# Side-chain preferences of a minibinder against a Parvibaculum DUF883 protein

A phenylalanine on the hydrophobic C-terminal helix of the target, a DUF883 domain-containing protein from Parvibaculum, lay where all three helices of an 88-residue minibinder converged. The structures described here were computed rather than measured, as was every judgement of whether a swap strengthened, weakened or preserved binding.

Target sequence: MTESGAKKTADAELKDLREEIAALKEALEEERARKAPPFSKEDVEELGDKLQDGLTDLEKQIDSNPVPSALIAFGIGFLIGRVLGK

Starting binder: SARKFMREILKLSREYLKEIKKAARGNKKAEREFRKQLLKDSREFRKEMLKEMRKSKGSKKGNYKKAIIGARFLRKLLRNLRKFIRAQ

Backbone model:
Amino acid sequence: MTESGAKKTADAELKDLREEIAALKEALEEERARKAPPFSKEDVEELGDKLQDGLTDLEKQIDSNPVPSALIAFGIGFLIGRVLGK
Amino acid sequence: SARKFMREILKLSREYLKEIKKAARGNKKAEREFRKQLLKDSREFRKEMLKEMRKSKGSKKGNYKKAIIGARFLRKLLRNLRKFIRAQ
């Protein structure tokens, strides 16, 4: 895989990731509307902010050292689990 | 280092599964399905990332490859979580 091909693939993956973040936020909002879950609208907004921060960090680090972004992915997963486990 | 990376990934995986168990609130089927998929995806992520970390020295191409691996894992994590939410 060439550098140019790797960049193109990375850009496509970031686009798909942005779409999945949006789908998750939508699923959380629908769950709030359907049932009285243990998480609030503020929890969903905080999670959305953290996901956007993580995506922004990944975009900034794509040229330098993306290994921390992998740890960010797990950290975001932990926050999501904590919000849902309230 | 690769050893530190592995230790951190295992630690985070365990902590994440504890939170999912709380969120499942007795829905053992949803908990088992989430855990199974998370462990599969985490193993693939660790294998691919460690391979790339050994191969690259911070080249721009290597950084793109690591970003691809991370983004794919995060997307799978979010999709697995969405399935879990829908199972509640």

That phenylalanine, target F74, belonged to a largely nonpolar surface running from P66 to L84, against which binder helices 1 and 2 rested. Binder helix 3 touched both this surface and the target's N-terminal helix, where its arginines paired with target E13, E20 and E30. Each candidate was made from the current lead, the best design up to that point, and compared with it. All swaps were in the binder.

## Around target F74 and the neighbouring hydrophobic surface

Predicted affinity after F73→L stood about level with that of the starting design, which remained the current lead. Leucine lay against target F74 as phenylalanine had, suggesting that this contact did not require a second aromatic ring.

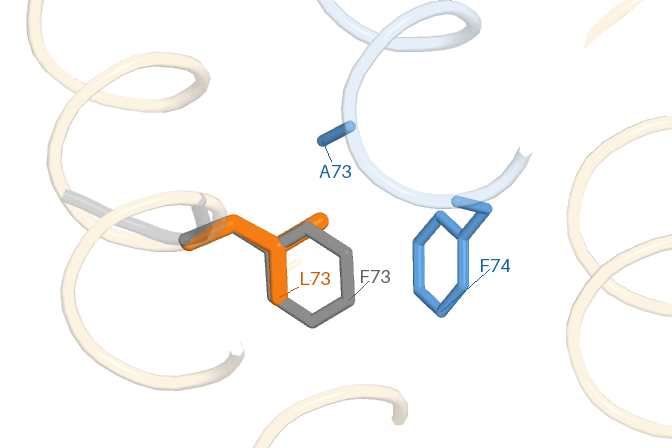
F73→L beside target A73 and F74, with the old side chain gray, the new one orange and target residues blue. These views use one predicted model apiece and draw its polar contacts as dashes; the description keeps to bonds found in a majority of the models.

The I9→S candidate showed enhanced modelled binding and became the current lead. Isoleucine in helix 1 had rested on target L71 and F74, which serine only grazed. Elsewhere, binder R25 gained a hydrogen bond to the backbone of target G85, binder L77 met target A73, and binder R79 formed a salt bridge with target E20. The smaller side chain may have let the chains settle together differently.

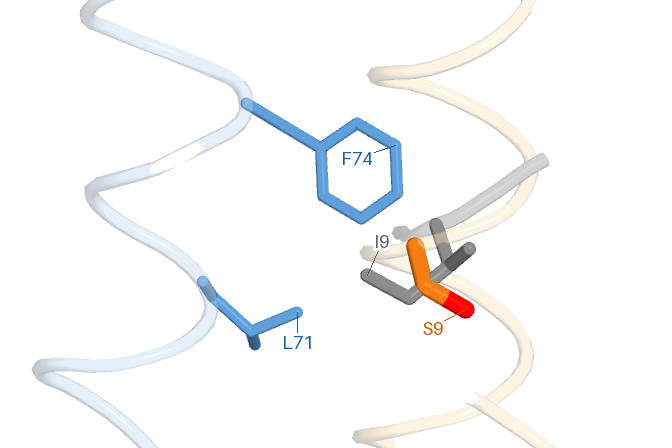
I9→S beside target L71 and F74.

Computationally, the binder carrying Y16→I + A67→M + L74→M bound more favorably than the current lead, and replaced it. In helix 1, I16 kept tyrosine's contact with target G77 and added F74 and F78. In helix 3, A67 had touched target I62 and P66, whereas M67 reached L14, L58 and I62, spanning two target helices. Binder M74 added target I76 to L17 and A73. Broader hydrophobic packing was a plausible cause, though no single swap could be credited.

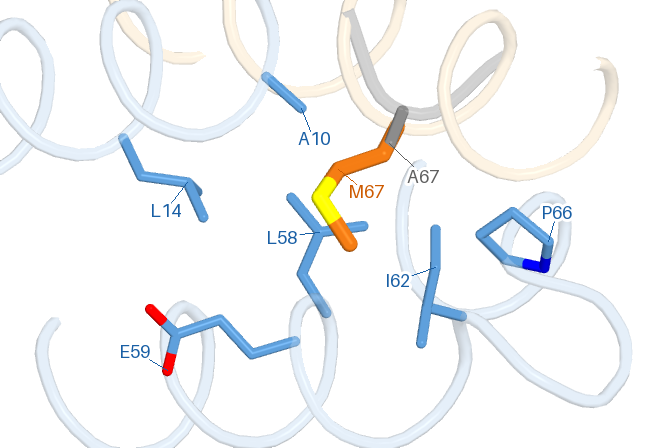
A67→M among target L14, L58, I62 and P66.

When the reversion S9→I was made, predicted binding went down. Isoleucine regained target L71 alongside F74, but binder R25 lost its hydrogen bonds to the backbone of target L84 and G85. Serine was thus preferred in two backgrounds, perhaps because bulk here disturbed contacts farther along the target helix.

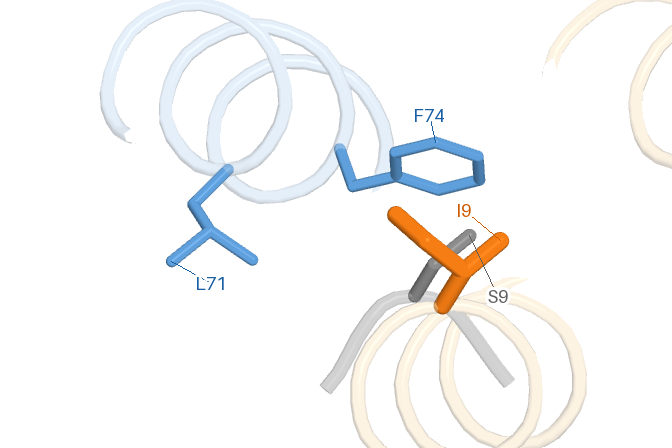
S9→I beside target L71 and F74.

## The acidic helix and the target's C-terminal end

In the presence of E8→H + L12→R + R82→M, modelled binding appeared greatly diminished. Binder H8 touched target L71 more fully than glutamate had, and R12 stayed on target F74, placing a charge beside a nonpolar surface. Binder M82 kept target A23 and L24 but lost A27 and the salt bridge to E20. Binder R25 also released target L84 and G85, leaving several possible causes.

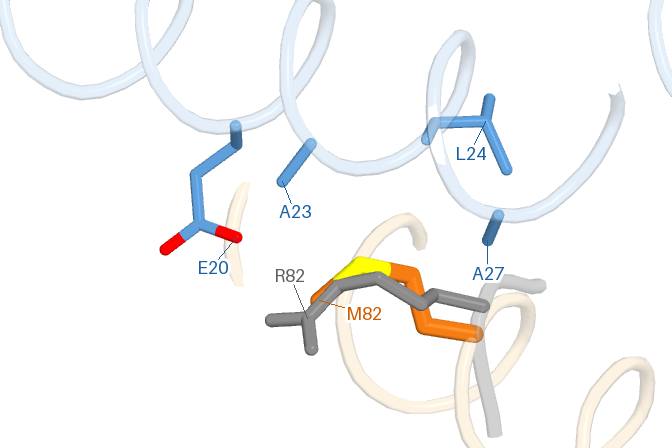
R82→M beside target E20, A23, L24 and A27.

Computed affinity after E15→Y + R25→S + L77→H stood far below that of the current lead. The loop arginine had hydrogen-bonded to the backbone of target L84, G85 and K86; serine, probably too short, made no lasting contact. Binder Y15 scarcely reached target F78, where glutamate had packed. Binder H77 brought a polar ring near target G77, which leucine had skimmed along with A73.

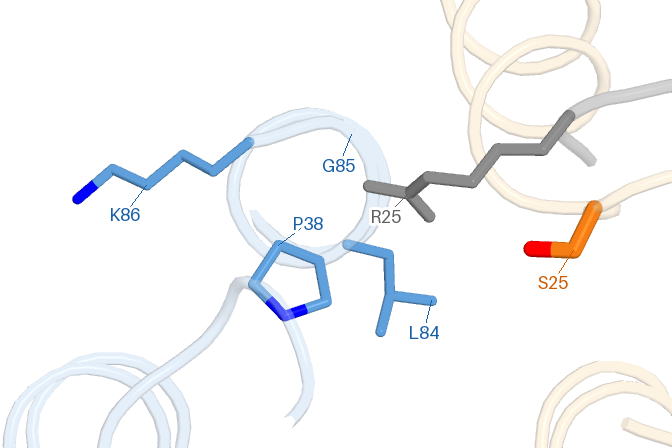
R25→S near target L84, G85 and K86.

The L12→Y + L77→S + R86→I candidate had diminished predicted binding. Tyrosine added target G75 to the existing F74 contact, but neither S77 nor I86 engaged the target consistently. Removing binder R86 cost a salt bridge with target E30 and contact with A27, which may have contributed.

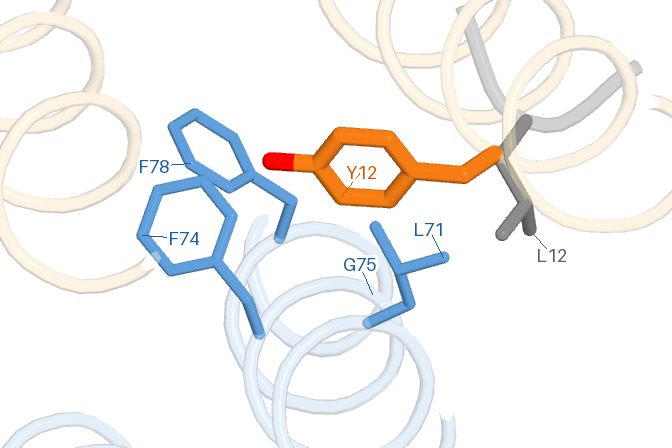
L12→Y beside target L71, F74, G75 and F78.

Computationally, the binder carrying E19→D + Y64→M + R82→L bound much less favorably than the current lead. Previously, E19 had lain against target F78, G81 and R82, Y64 against target E3, A6, K7 and I62, and the binder's own R82 had paired with target E20. The new complex could not be modelled reliably, so its contacts offered no explanation.

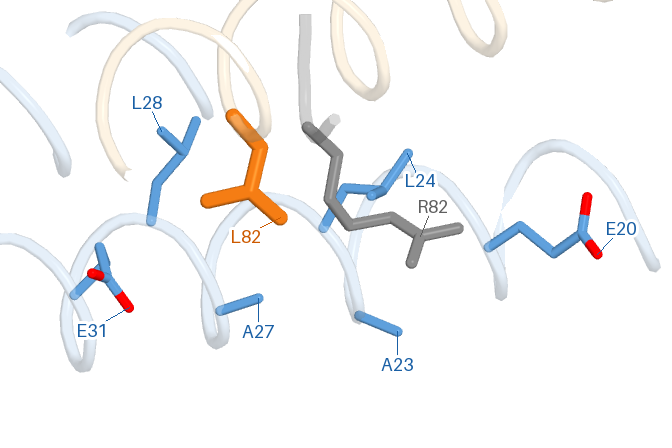
R82→L with target E20, A23, L24 and A27.

When R79→K was made in helix 3, predicted binding stayed about the same, and the swap was not kept. Lysine still touched target E20 but lacked arginine's salt bridge. That pairing seemed dispensable, possibly because binder R82 engaged the same glutamate.

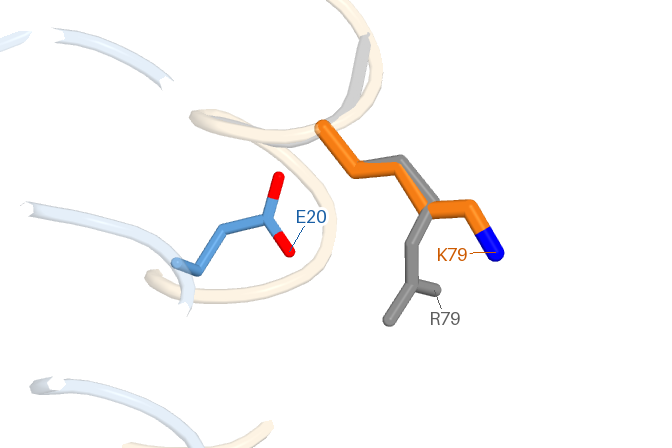
R79→K beside target E20.

In the presence of K60→A + R79→Q + F84→L, computed binding appeared sharply diminished. Binder A60 still touched target E3 and Q79 target E20, but their respective salt bridges to target D63 and E20 were gone. Leucine at binder position 84 lost phenylalanine's contact with target L84, and helix 1 shed contacts with target L71, F74 and F78. Since R79→K had been tolerated, losing that bridge alone was an unlikely explanation.

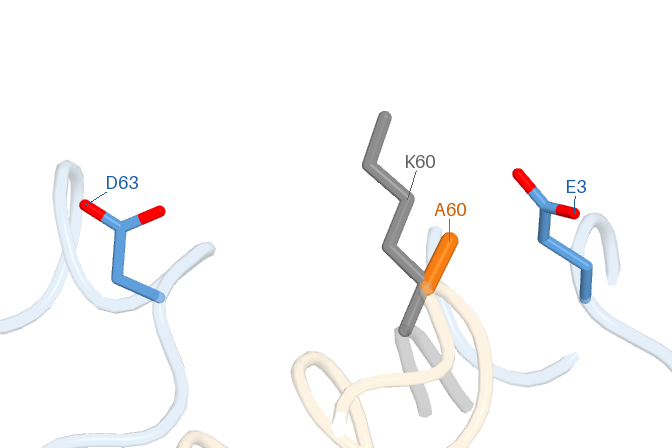
K60→A beside target E3 and D63.

Predicted affinity after E15→F + A23→P + R82→Y stood far below that of the current lead. The original residues had contacted target F78, L84 and the E20 region, respectively, but this candidate's placement on the target was too uncertain to interpret. On general grounds, proline could have distorted helix 1, and tyrosine could not supply arginine's charge.

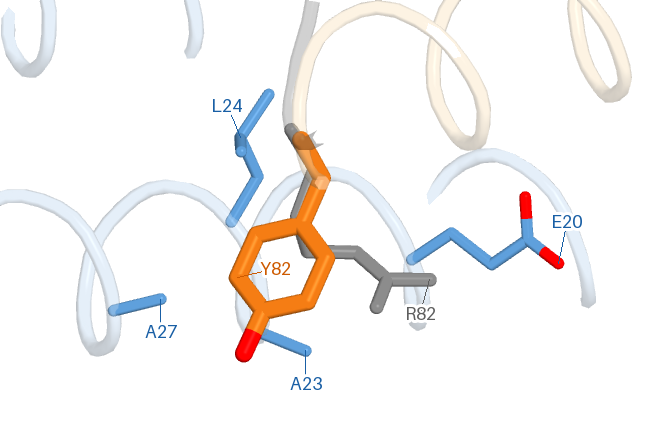
R82→Y with target E20, A23, L24 and A27.

## The patches at target V67 and L24

The M53→I candidate roughly preserved modelled binding and was not carried forward. Both side chains at this helix 2 position rested on target V67, which apparently accepted either hydrophobic shape.

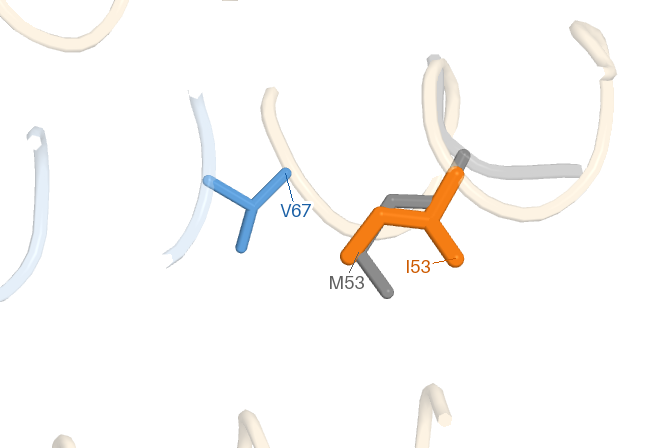
M53→I beside target V67.

Computationally, the binder carrying F5→W + M49→K + R82→E bound far less favorably than the current lead. Binder F5 had covered target V67 and L71, and M49 had shared V67; neither replacement held a stable contact. Binder E82 still touched target L24 and A27 but set a negative charge near E20. Lost packing and electrostatic repulsion could both have contributed.

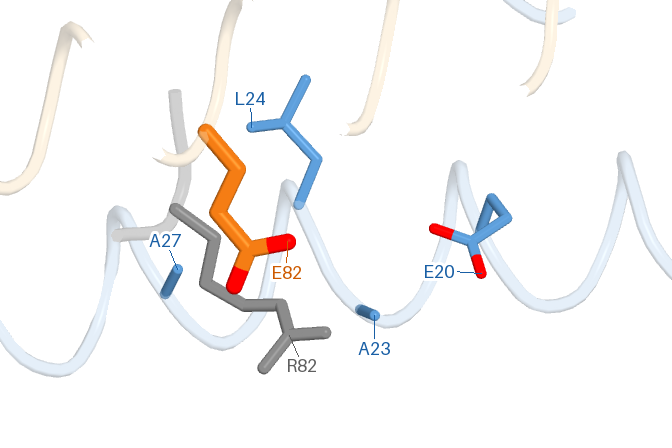
R82→E beside target E20, A23, L24 and A27.

When I16→M + R82→V + I85→F was introduced, predicted binding went down. Binder M16 kept target F74 and G77 but lost F78, while V82 retained only target L24, forfeiting the E20 salt bridge. Binder F85 exchanged target A27 for I80 and stayed on L28 and L84. The ring's new packing apparently did not offset the losses.

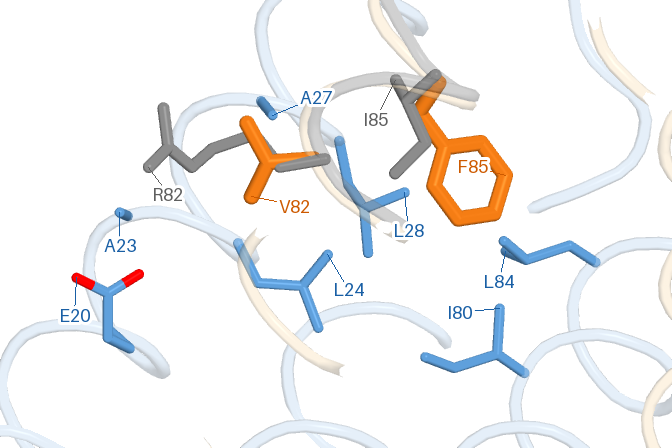
R82→V + I85→F among target E20, L24, L28, I80 and L84.

## Along helix 3 and the adjoining face of helix 1

In the presence of A71→S, modelled binding appeared essentially unaffected, and alanine was retained. Both small residues only brushed target E13, L14, L17 and L58. Binder R25 lost its hold on target G85 here too, so that contact alone did not seem decisive.

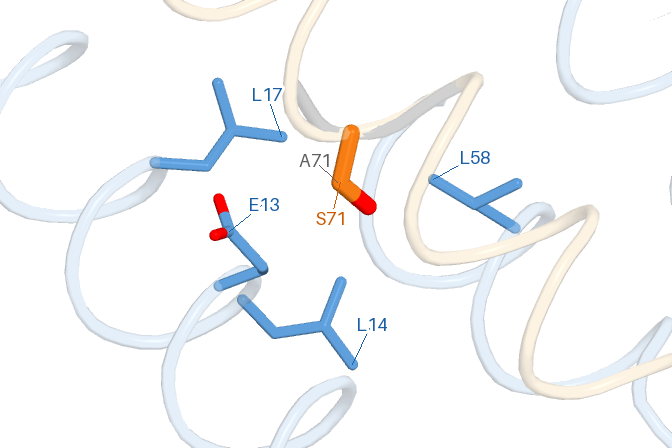
A71→S near target E13, L14, L17 and L58.

Computed affinity after E15→D stood about level with that of the current lead, which was retained. The shorter acid still reached target F78, consistent with a conservative swap. The bridge between binder R79 and target E20 again disappeared without evident cost.

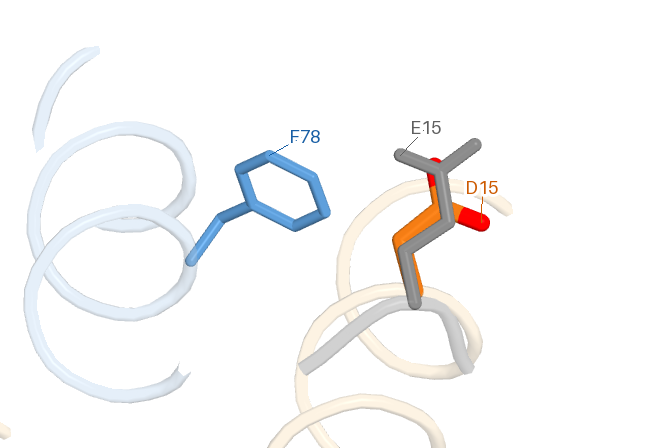
E15→D beside target F78.

The K65→F candidate largely preserved predicted binding and was not adopted. Phenylalanine kept lysine's contact with target M1 and added A6, but extra packing at the target's N-terminal tip seemed to count for little.

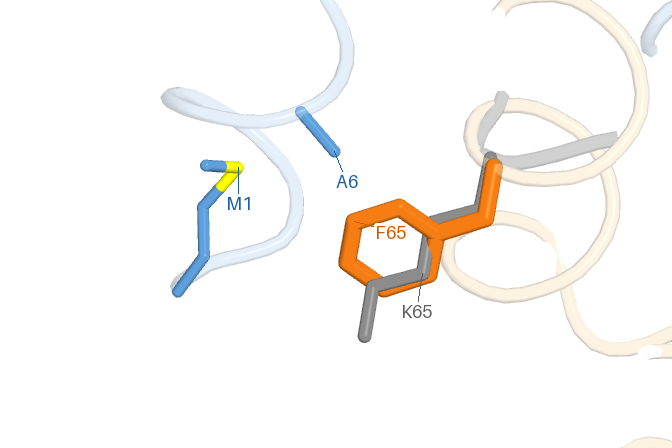
K65→F beside target M1 and A6.

Computationally, the binder carrying L77→N bound less favorably than the current lead. Leucine had only skimmed target A73 and G77, and asparagine made no persistent contact. Binder R25 also lost target G85, and N63 its packing against target I62. Together with the histidine and serine candidates, this isolated swap suggested that polar groups were poorly suited to this nonpolar stretch.

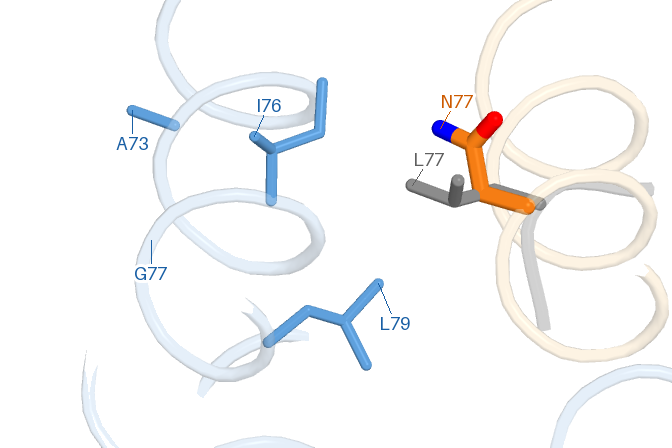
L77→N near target A73, I76, G77 and L79.

When L12→G + K66→I + I85→L was introduced, predicted binding went up, and the candidate became the current lead. Glycine nearly relinquished leucine's contact with target F74. Binder I66 covered target P66 and V67 as lysine had, but without a charge, and L85 kept target A27 and L28 while trading L84 for E31. Binder I68 and A71 also settled against target E13, and L77 against target A73. Reduced crowding or a better nonpolar match may have helped, but the swaps were not tested separately.

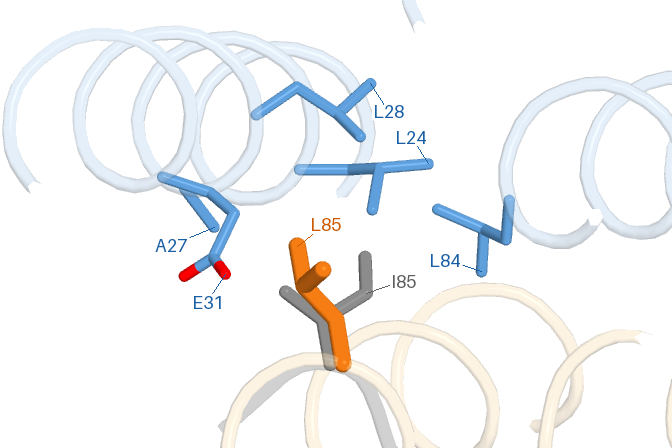
I85→L among target A27, L28, E31 and L84.

## The whole interface

This candidate was the best overall, with predicted binding far better than that of the starting design. It carried I9→S + L12→G + Y16→I + K66→I + A67→M + L74→M + I85→L, and its interface was modelled with confidence.

Final binder: SARKFMRESLKGSREILKEIKKAARGNKKAEREFRKQLLKDSREFRKEMLKEMRKSKGSKKGNYKIMIIGARFMRKLLRNLRKFLRAQ

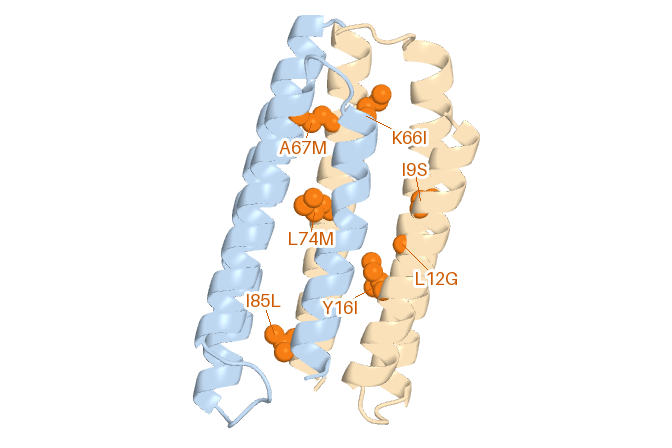
The final complex, with the target pale blue, the binder pale orange and side chains differing from the start as orange spheres.

The predictions favored a helix 3 with a long hydrophobic face, formed by binder I66, M67, M74, L77, L78, L81, F84 and L85. Beside it, binder R72, R75, R82 and R86 paired with target E13, E20 and E30, and binder K60 with target D63. Binder F5, I16, F45 and M49 covered the nonpolar target helix, and R25 reached the backbone at its end. Near target F74, a small residue was favored at binder position 9, and possibly at 12. Binder positions 15, 53, 65, 71, 73 and 79 tolerated the single swaps tried.

The predictions disfavored isoleucine at binder position 9 and a polar side chain at 77. Every candidate that replaced binder R82 also fared worse, as did those that removed R25, K60 or R86. Those swaps always came with others, so the case for keeping each positive charge remained an inference, best supported for the arginine facing target E20.